Biochemist: The target is ferrous iron transport protein A from Rhodococcus sp. D2-41: MNLPRRRGGTGLAAAQVGVLVRLGAVEVDGTERLRLAEFGLRPGAVVTVLSHTAGGGRLVGFGANRIVLDRRTAGRLTVEGVA

The starting nanobody, numbered sequentially: EVQLVESGGGLVQPGGSLRLSCAASDYLSRFNIIGWYRQAPGKGREFVAAIFFGGSTAYADSVKGRFTISRDNSKNTVYLQMNSLRAEDTAVYYCAALDRYDPNALYWGQGTQVTVSS

Structural biologist: Every structure and outcome here comes from prediction, and none from a binding measurement.

Biochemist: The first round changes the nanobody's CDR1 with Asn32Asp. What happens?

Structural biologist: Predicted binding is reduced, so the starting design remains the incumbent. Asn32 hydrogen-bonds to the target's Arg66 and Gly63 backbone. Aspartate might seem to suit arginine, but this variant cannot be placed reliably, so the cause is unclear.

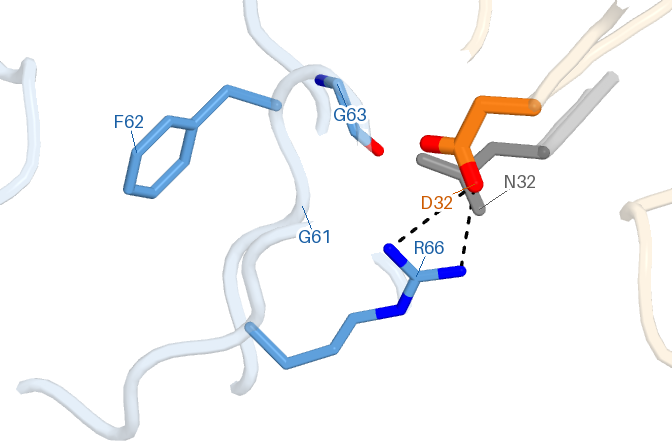
Asn32Asp near the target's Gly63 and Arg66, with the old side chain gray, the new one orange and target residues blue. Dashes in these pictures mark polar contacts in a single prediction; some don't hold up in repeat predictions, and the text doesn't count them.

Biochemist: What about Pro103His, in CDR3?

Structural biologist: Predicted binding is essentially unchanged, and proline stays. Where it only grazes the target, histidine meets target Phe62 and makes a backbone hydrogen bond with Val46. Losses elsewhere, including Asn32's bond to target Arg66, may offset that.

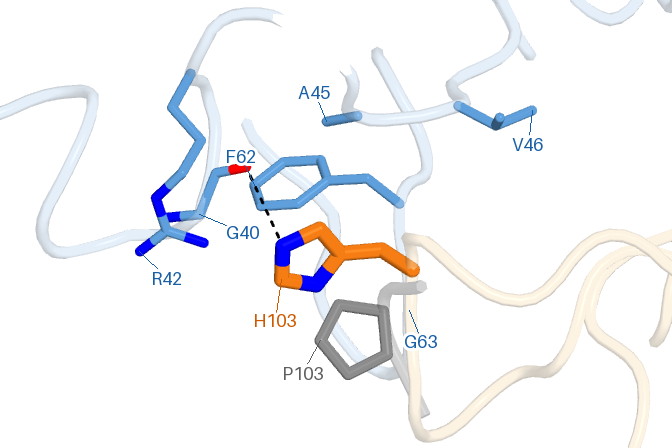
Pro103His beside the target's Val46 and Phe62.

Biochemist: And Asn32Glu with Tyr101Asp?

Structural biologist: That is a poorer predicted binder, so neither is kept. Acids replace the hydrogen-bonding Asn32 and a tyrosine that brushes target Gly63 and Ala64. The modelled complex is too uncertain to blame either.

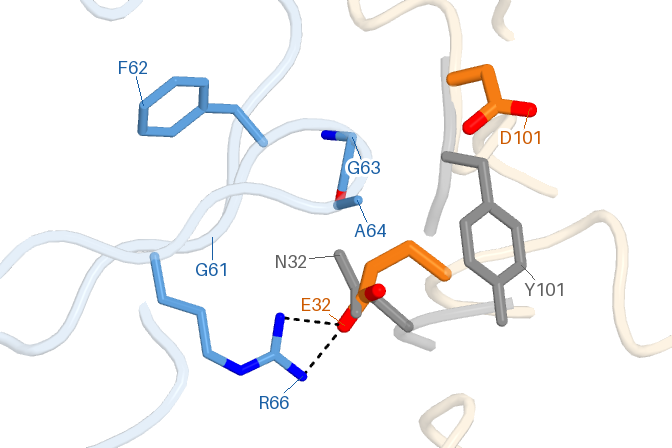
Asn32Glu and Tyr101Asp near the target's Gly63, Ala64 and Arg66.

Biochemist: Next, Tyr59Phe in CDR2 with Tyr101Phe?

Structural biologist: Predicted binding holds about level, and the incumbent stands. Residue 59 bonds to target Gln16 through its backbone, which phenylalanine preserves, while Phe101 finds no lasting contact. Neither hydroxyl appears essential.

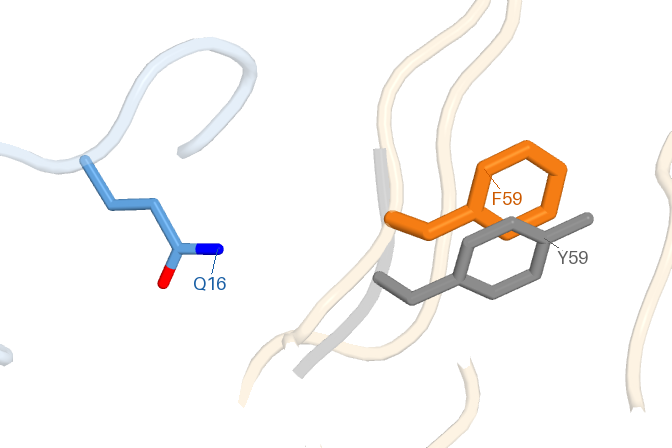
Tyr59Phe beside the target's Gln16.

Biochemist: How does Asp99Phe fare in CDR3?

Structural biologist: It makes little predicted difference and is set aside. Aspartate only skims target Gly63, and the ring finds no consistent partner, so its hydrophobic surface probably goes unused.

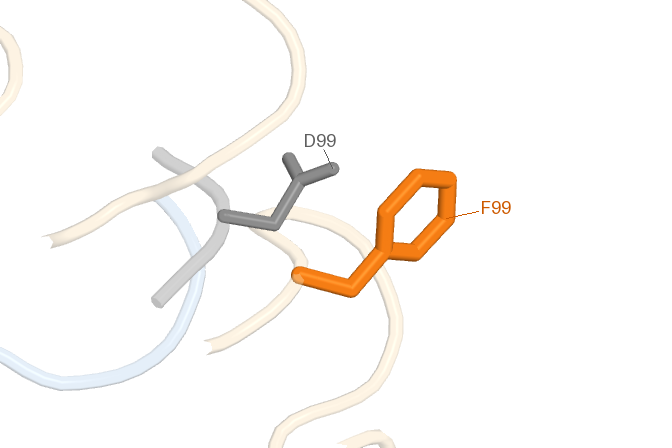
Asp99Phe, with no target residue close enough to draw.

Biochemist: Then Phe52Met in CDR2, with Ala105Gly in CDR3?

Structural biologist: Predicted binding is greatly improved, making this the incumbent. Methionine lies against the same target residues as phenylalanine, Val17, Gly18 and Leu50, and neither residue at 105 engages the target steadily. A flexible side chain may fit better, or glycine may free the loop, but the contacts don't say which change matters.

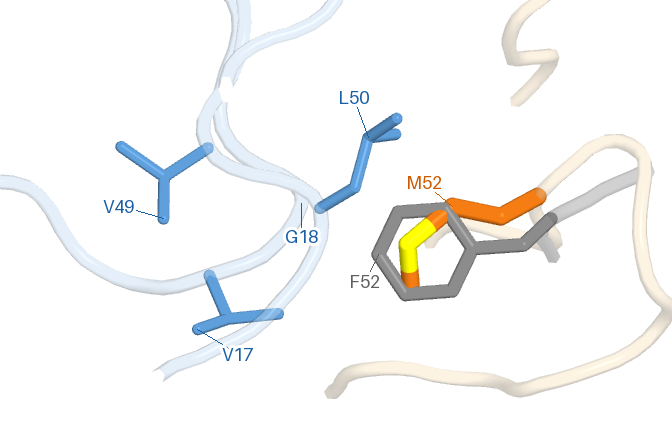
Phe52Met against the target's Val17, Gly18 and Leu50.

Biochemist: What does Asn32Asp do on this background?

Structural biologist: It is expected to be a much weaker binder, and Asn32 stays. Aspartate forms a salt bridge with target Arg66 but gives up asparagine's hydrogen bond to the Gly63 backbone. Here the charge pair apparently fails to compensate.

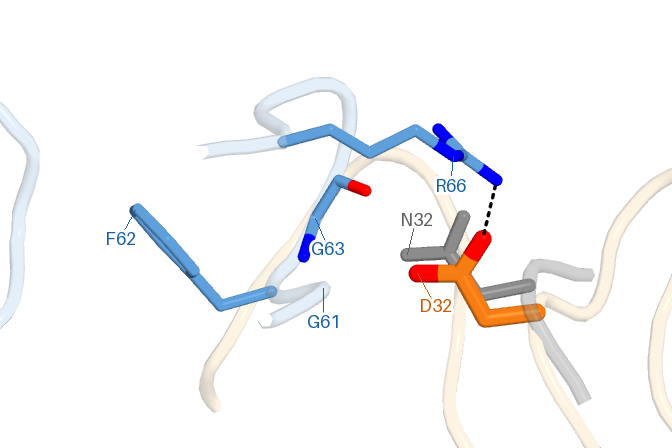
Asn32Asp near the target's Gly63 and Arg66.

Biochemist: And Ala58Asn, in CDR2?

Structural biologist: This is predicted to weaken binding, so it is dropped. Alanine lightly touches target Val17 and Gly18, whereas asparagine hydrogen-bonds to the Val17 backbone. Perhaps that bond doesn't repay fitting a larger, polar group there.

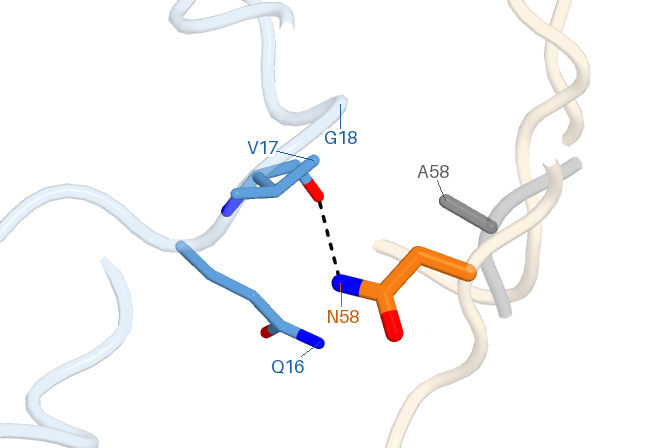
Ala58Asn beside the target's Val17 and Gly18.

Biochemist: Suppose Ile33Leu in CDR1 comes with Met52Phe?

Structural biologist: Predicted binding falls sharply, and both are discarded. In the incumbent, Ile33 nestles against target Gly18, Leu20 and Thr48, and Met52 against Val17, Gly18 and Leu50. The variant has no dependable placement. Side-chain shape may matter here, but the two effects can't be separated.

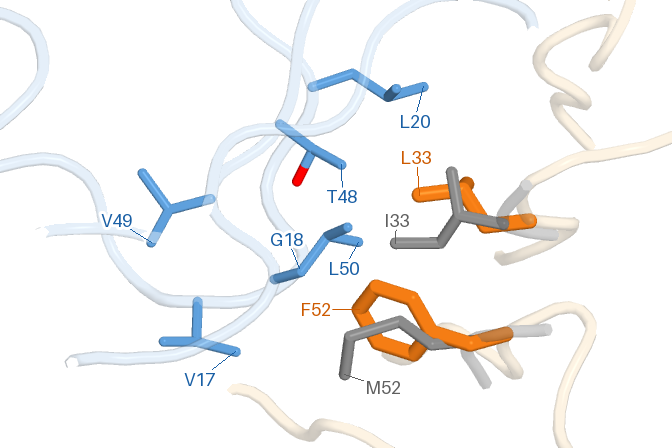
Ile33Leu and Met52Phe near the target's Gly18, Leu20, Thr48 and Leu50.

Biochemist: What about Leu98Ser, in CDR3?

Structural biologist: It is a better predicted binder and becomes the incumbent. Leucine contacts target Leu20, Val46 and Val47; serine keeps only Val46. However, the nanobody's Pro103 and Asn104 gain backbone hydrogen bonds to target Val46 and Arg22, respectively. The smaller residue may let CDR3 settle against those strands.

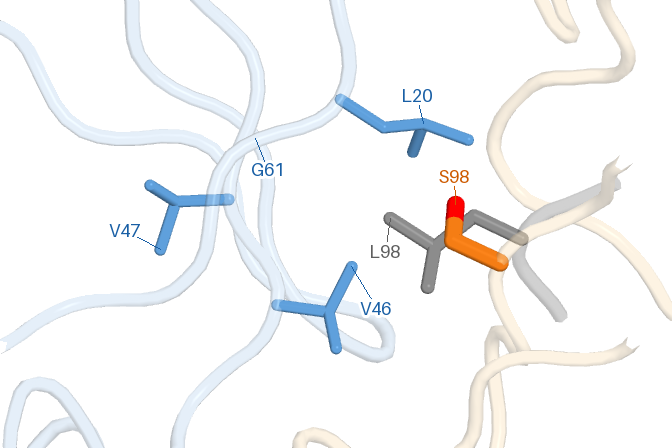
Leu98Ser near the target's Leu20, Val46 and Val47.

Biochemist: And Ala96Gly, at the base of CDR3?

Structural biologist: Predicted binding is much reduced, so alanine remains. Both residues merely graze target Leu20, but Asn104 loses its bonds to target Arg22 and Ala45. The methyl group may help support the loop.

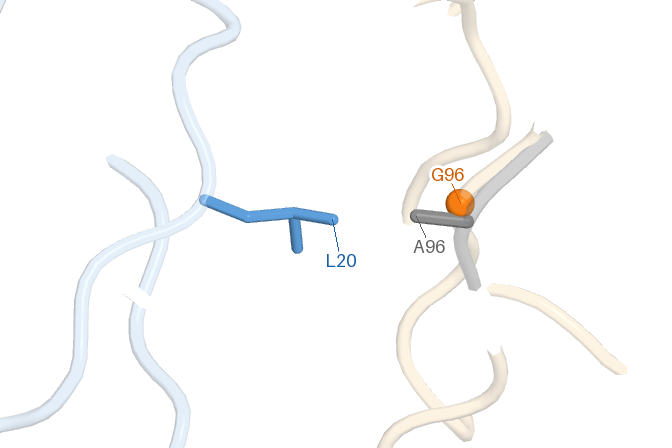
Ala96Gly near the target's Leu20.

Biochemist: How about Phe53Asn in CDR2 with Asn104Tyr in CDR3?

Structural biologist: Predicted binding is about the same, and neither is adopted. Either residue at 53 hardly reaches target Arg66. Tyr104 trades hydrogen bonds with target Arg22 and Ala45 for packing against Gly44 and Ala45, possibly an even exchange.

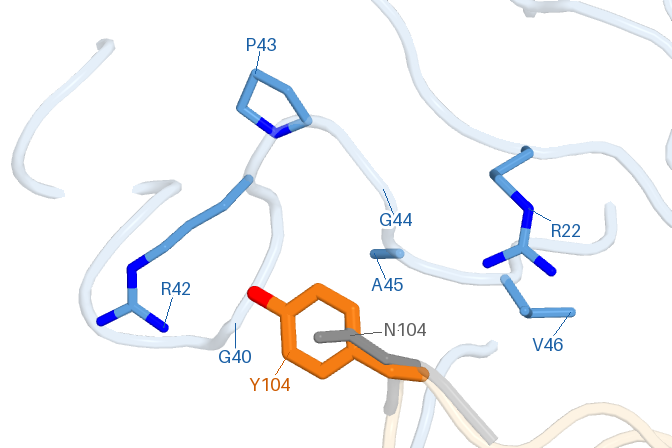
Asn104Tyr beside the target's Arg22, Gly44 and Ala45.

Biochemist: Next, Leu106Tyr, also in CDR3?

Structural biologist: That is expected to be a far weaker binder, so leucine stays. Both rest on target Val46 and Val82, but with tyrosine Asn104 loses its bond to target Arg22, and Ala50 its contact with target Gly18. The larger ring may shift how the nanobody sits.

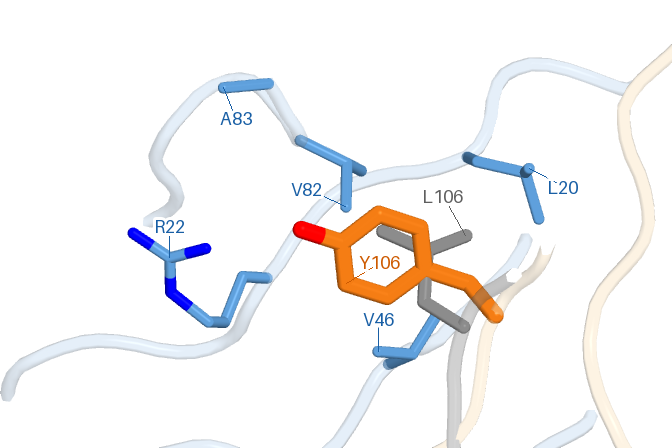
Leu106Tyr against the target's Val46 and Val82.

Biochemist: And Ile33Ser with Ser98Glu?

Structural biologist: The pair is predicted to weaken binding greatly and is rejected. Ser33 hydrogen-bonds to the target's Gly18 backbone but loses isoleucine's contact with Leu20. Glu98 reaches target Leu20 and Val47 and bonds to Thr48, while Asn104 loses its bonds to target Arg22 and Ala45. Lost hydrophobic packing or a partly buried charge could be responsible.

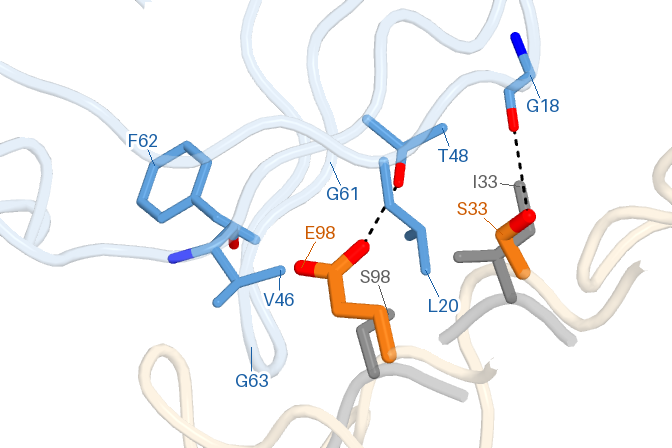
Ile33Ser and Ser98Glu near the target's Gly18, Leu20, Val46 and Thr48.

Biochemist: What does Asn104Tyr do alone?

Structural biologist: Predicted binding is effectively unchanged, and asparagine is retained. Packing against target Gly44 and Ala45 again replaces the hydrogen bonds. This also suggests that Phe53Asn was close to neutral.

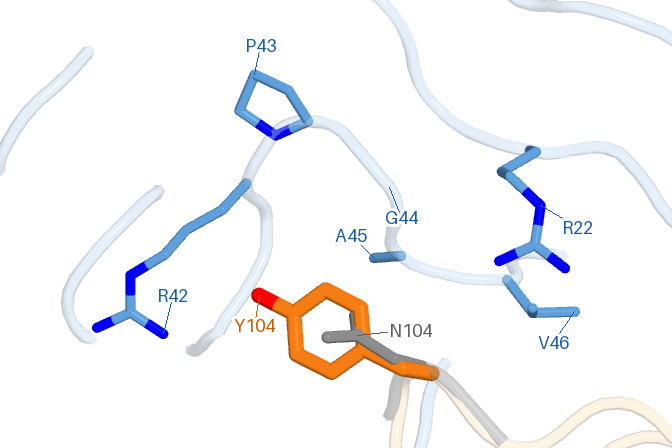
Asn104Tyr near the target's Arg22, Gly44 and Ala45.

Biochemist: Then Ala50Pro with Ala58Tyr, both in CDR2?

Structural biologist: The result is a much poorer predicted binder, so both alanines stay. Residue 50 still meets target Gly18, and residue 58 target Val17, leaving the drop unexplained by contacts. Proline could strain the strand, or tyrosine could crowd the site.

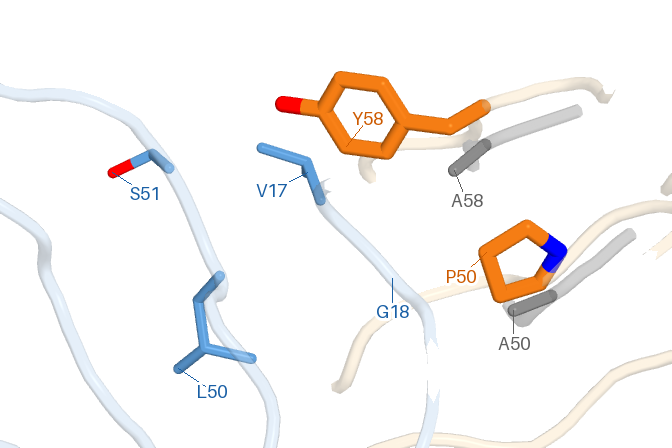
Ala50Pro and Ala58Tyr beside the target's Val17 and Gly18.

Biochemist: What about Asn32Asp on the present incumbent?

Structural biologist: Predicted binding is improved, and it is carried forward. Here Asn32 bonds only to the target's Gly63 backbone. Aspartate rests against Gly63 and forms a salt bridge with Arg66, while the nanobody's Arg100 closes onto target Gly63 and Ala64. Only Leu98Ser distinguishes this from the previous Asn32Asp round, so a repositioned CDR3 may be what lets the charge pay off.

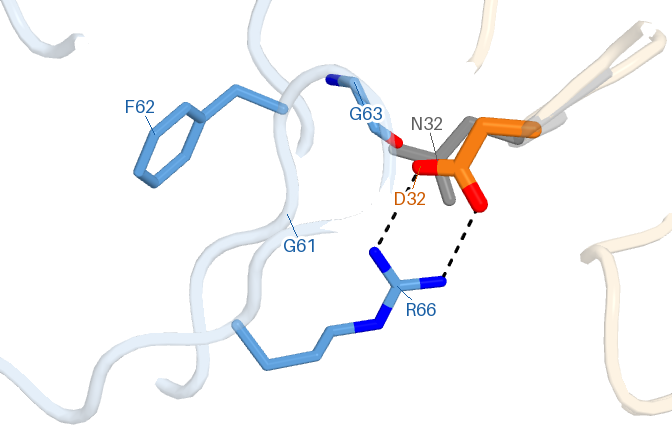
Asn32Asp beside the target's Gly63 and Arg66.

Biochemist: And Asp99Pro?

Structural biologist: It is expected to be a weaker binder and isn't kept. Both residues only brush target Gly63, but Leu106 loses contact with target Val46. Since phenylalanine was tolerated earlier, proline's backbone constraint is a plausible cause.

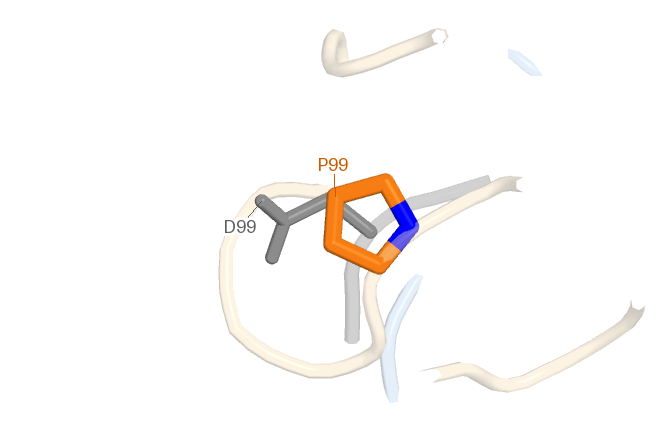
Asp99Pro, with no target residue near enough to show.

Biochemist: How does Asp32Tyr fare?

Structural biologist: Predicted binding drops steeply, so aspartate stays. Tyrosine spreads across target Leu50, Gly61, Gly63 and Arg66, but the salt bridge goes, as does Arg100's packing against target Gly63 and Ala64. Broader contact apparently cannot replace them.

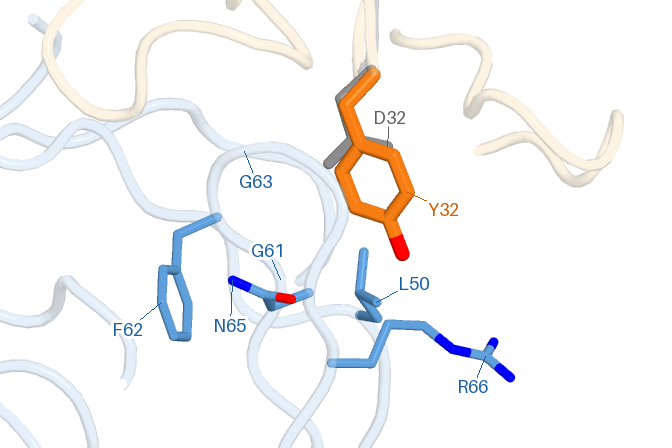
Asp32Tyr against the target's Leu50, Gly61, Gly63 and Arg66.

Biochemist: Which design comes out best overall?

Structural biologist: The one carrying Asn32Asp, Phe52Met, Leu98Ser and Ala105Gly, a far better predicted binder than the start, with a confidently modelled interface: EVQLVESGGGLVQPGGSLRLSCAASDYLSRFDIIGWYRQAPGKGREFVAAIMFGGSTAYADSVKGRFTISRDNSKNTVYLQMNSLRAEDTAVYYCAASDRYDPNGLYWGQGTQVTVSS

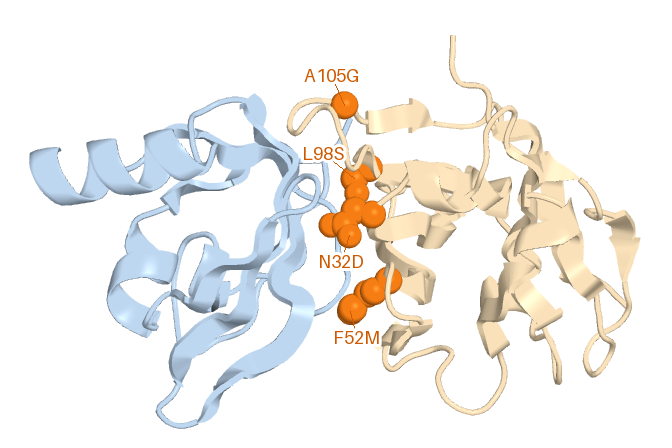
The final complex, with the target pale blue, the nanobody pale orange and side chains that differ from the start as orange spheres.

Biochemist: So what does this target want from a binder?

Structural biologist: The predictions favor closely fitted hydrophobic side chains: Ile33 on the target's Leu20 and Thr48, Leu106 on its Val46 and Val82, and Met52 on its Leu50, though methionine's gain came together with Gly105. Small alanines at 50 and 58 suit target Gly18 and Val17. Framework residues Tyr37, Phe47 and Trp108 also make contact, but were never varied.

Backbone hydrogen bonds from the nanobody's residues 59, 100, 103 and 104 reach target Gln16, Ala64, Val46 and Arg22, respectively, and 59, 103 and 104 tolerate the other side chains tried. The predictions favor serine at 98 and, only with that in place, aspartate at 32 facing target Arg66.

They disfavor tyrosine at 32 or 106, asparagine at 58, glycine at 96 and proline at 99. Against this target, an added contact or hydrogen bond is often not enough, and the better predicted designs seem to be those that let CDR3 settle into place.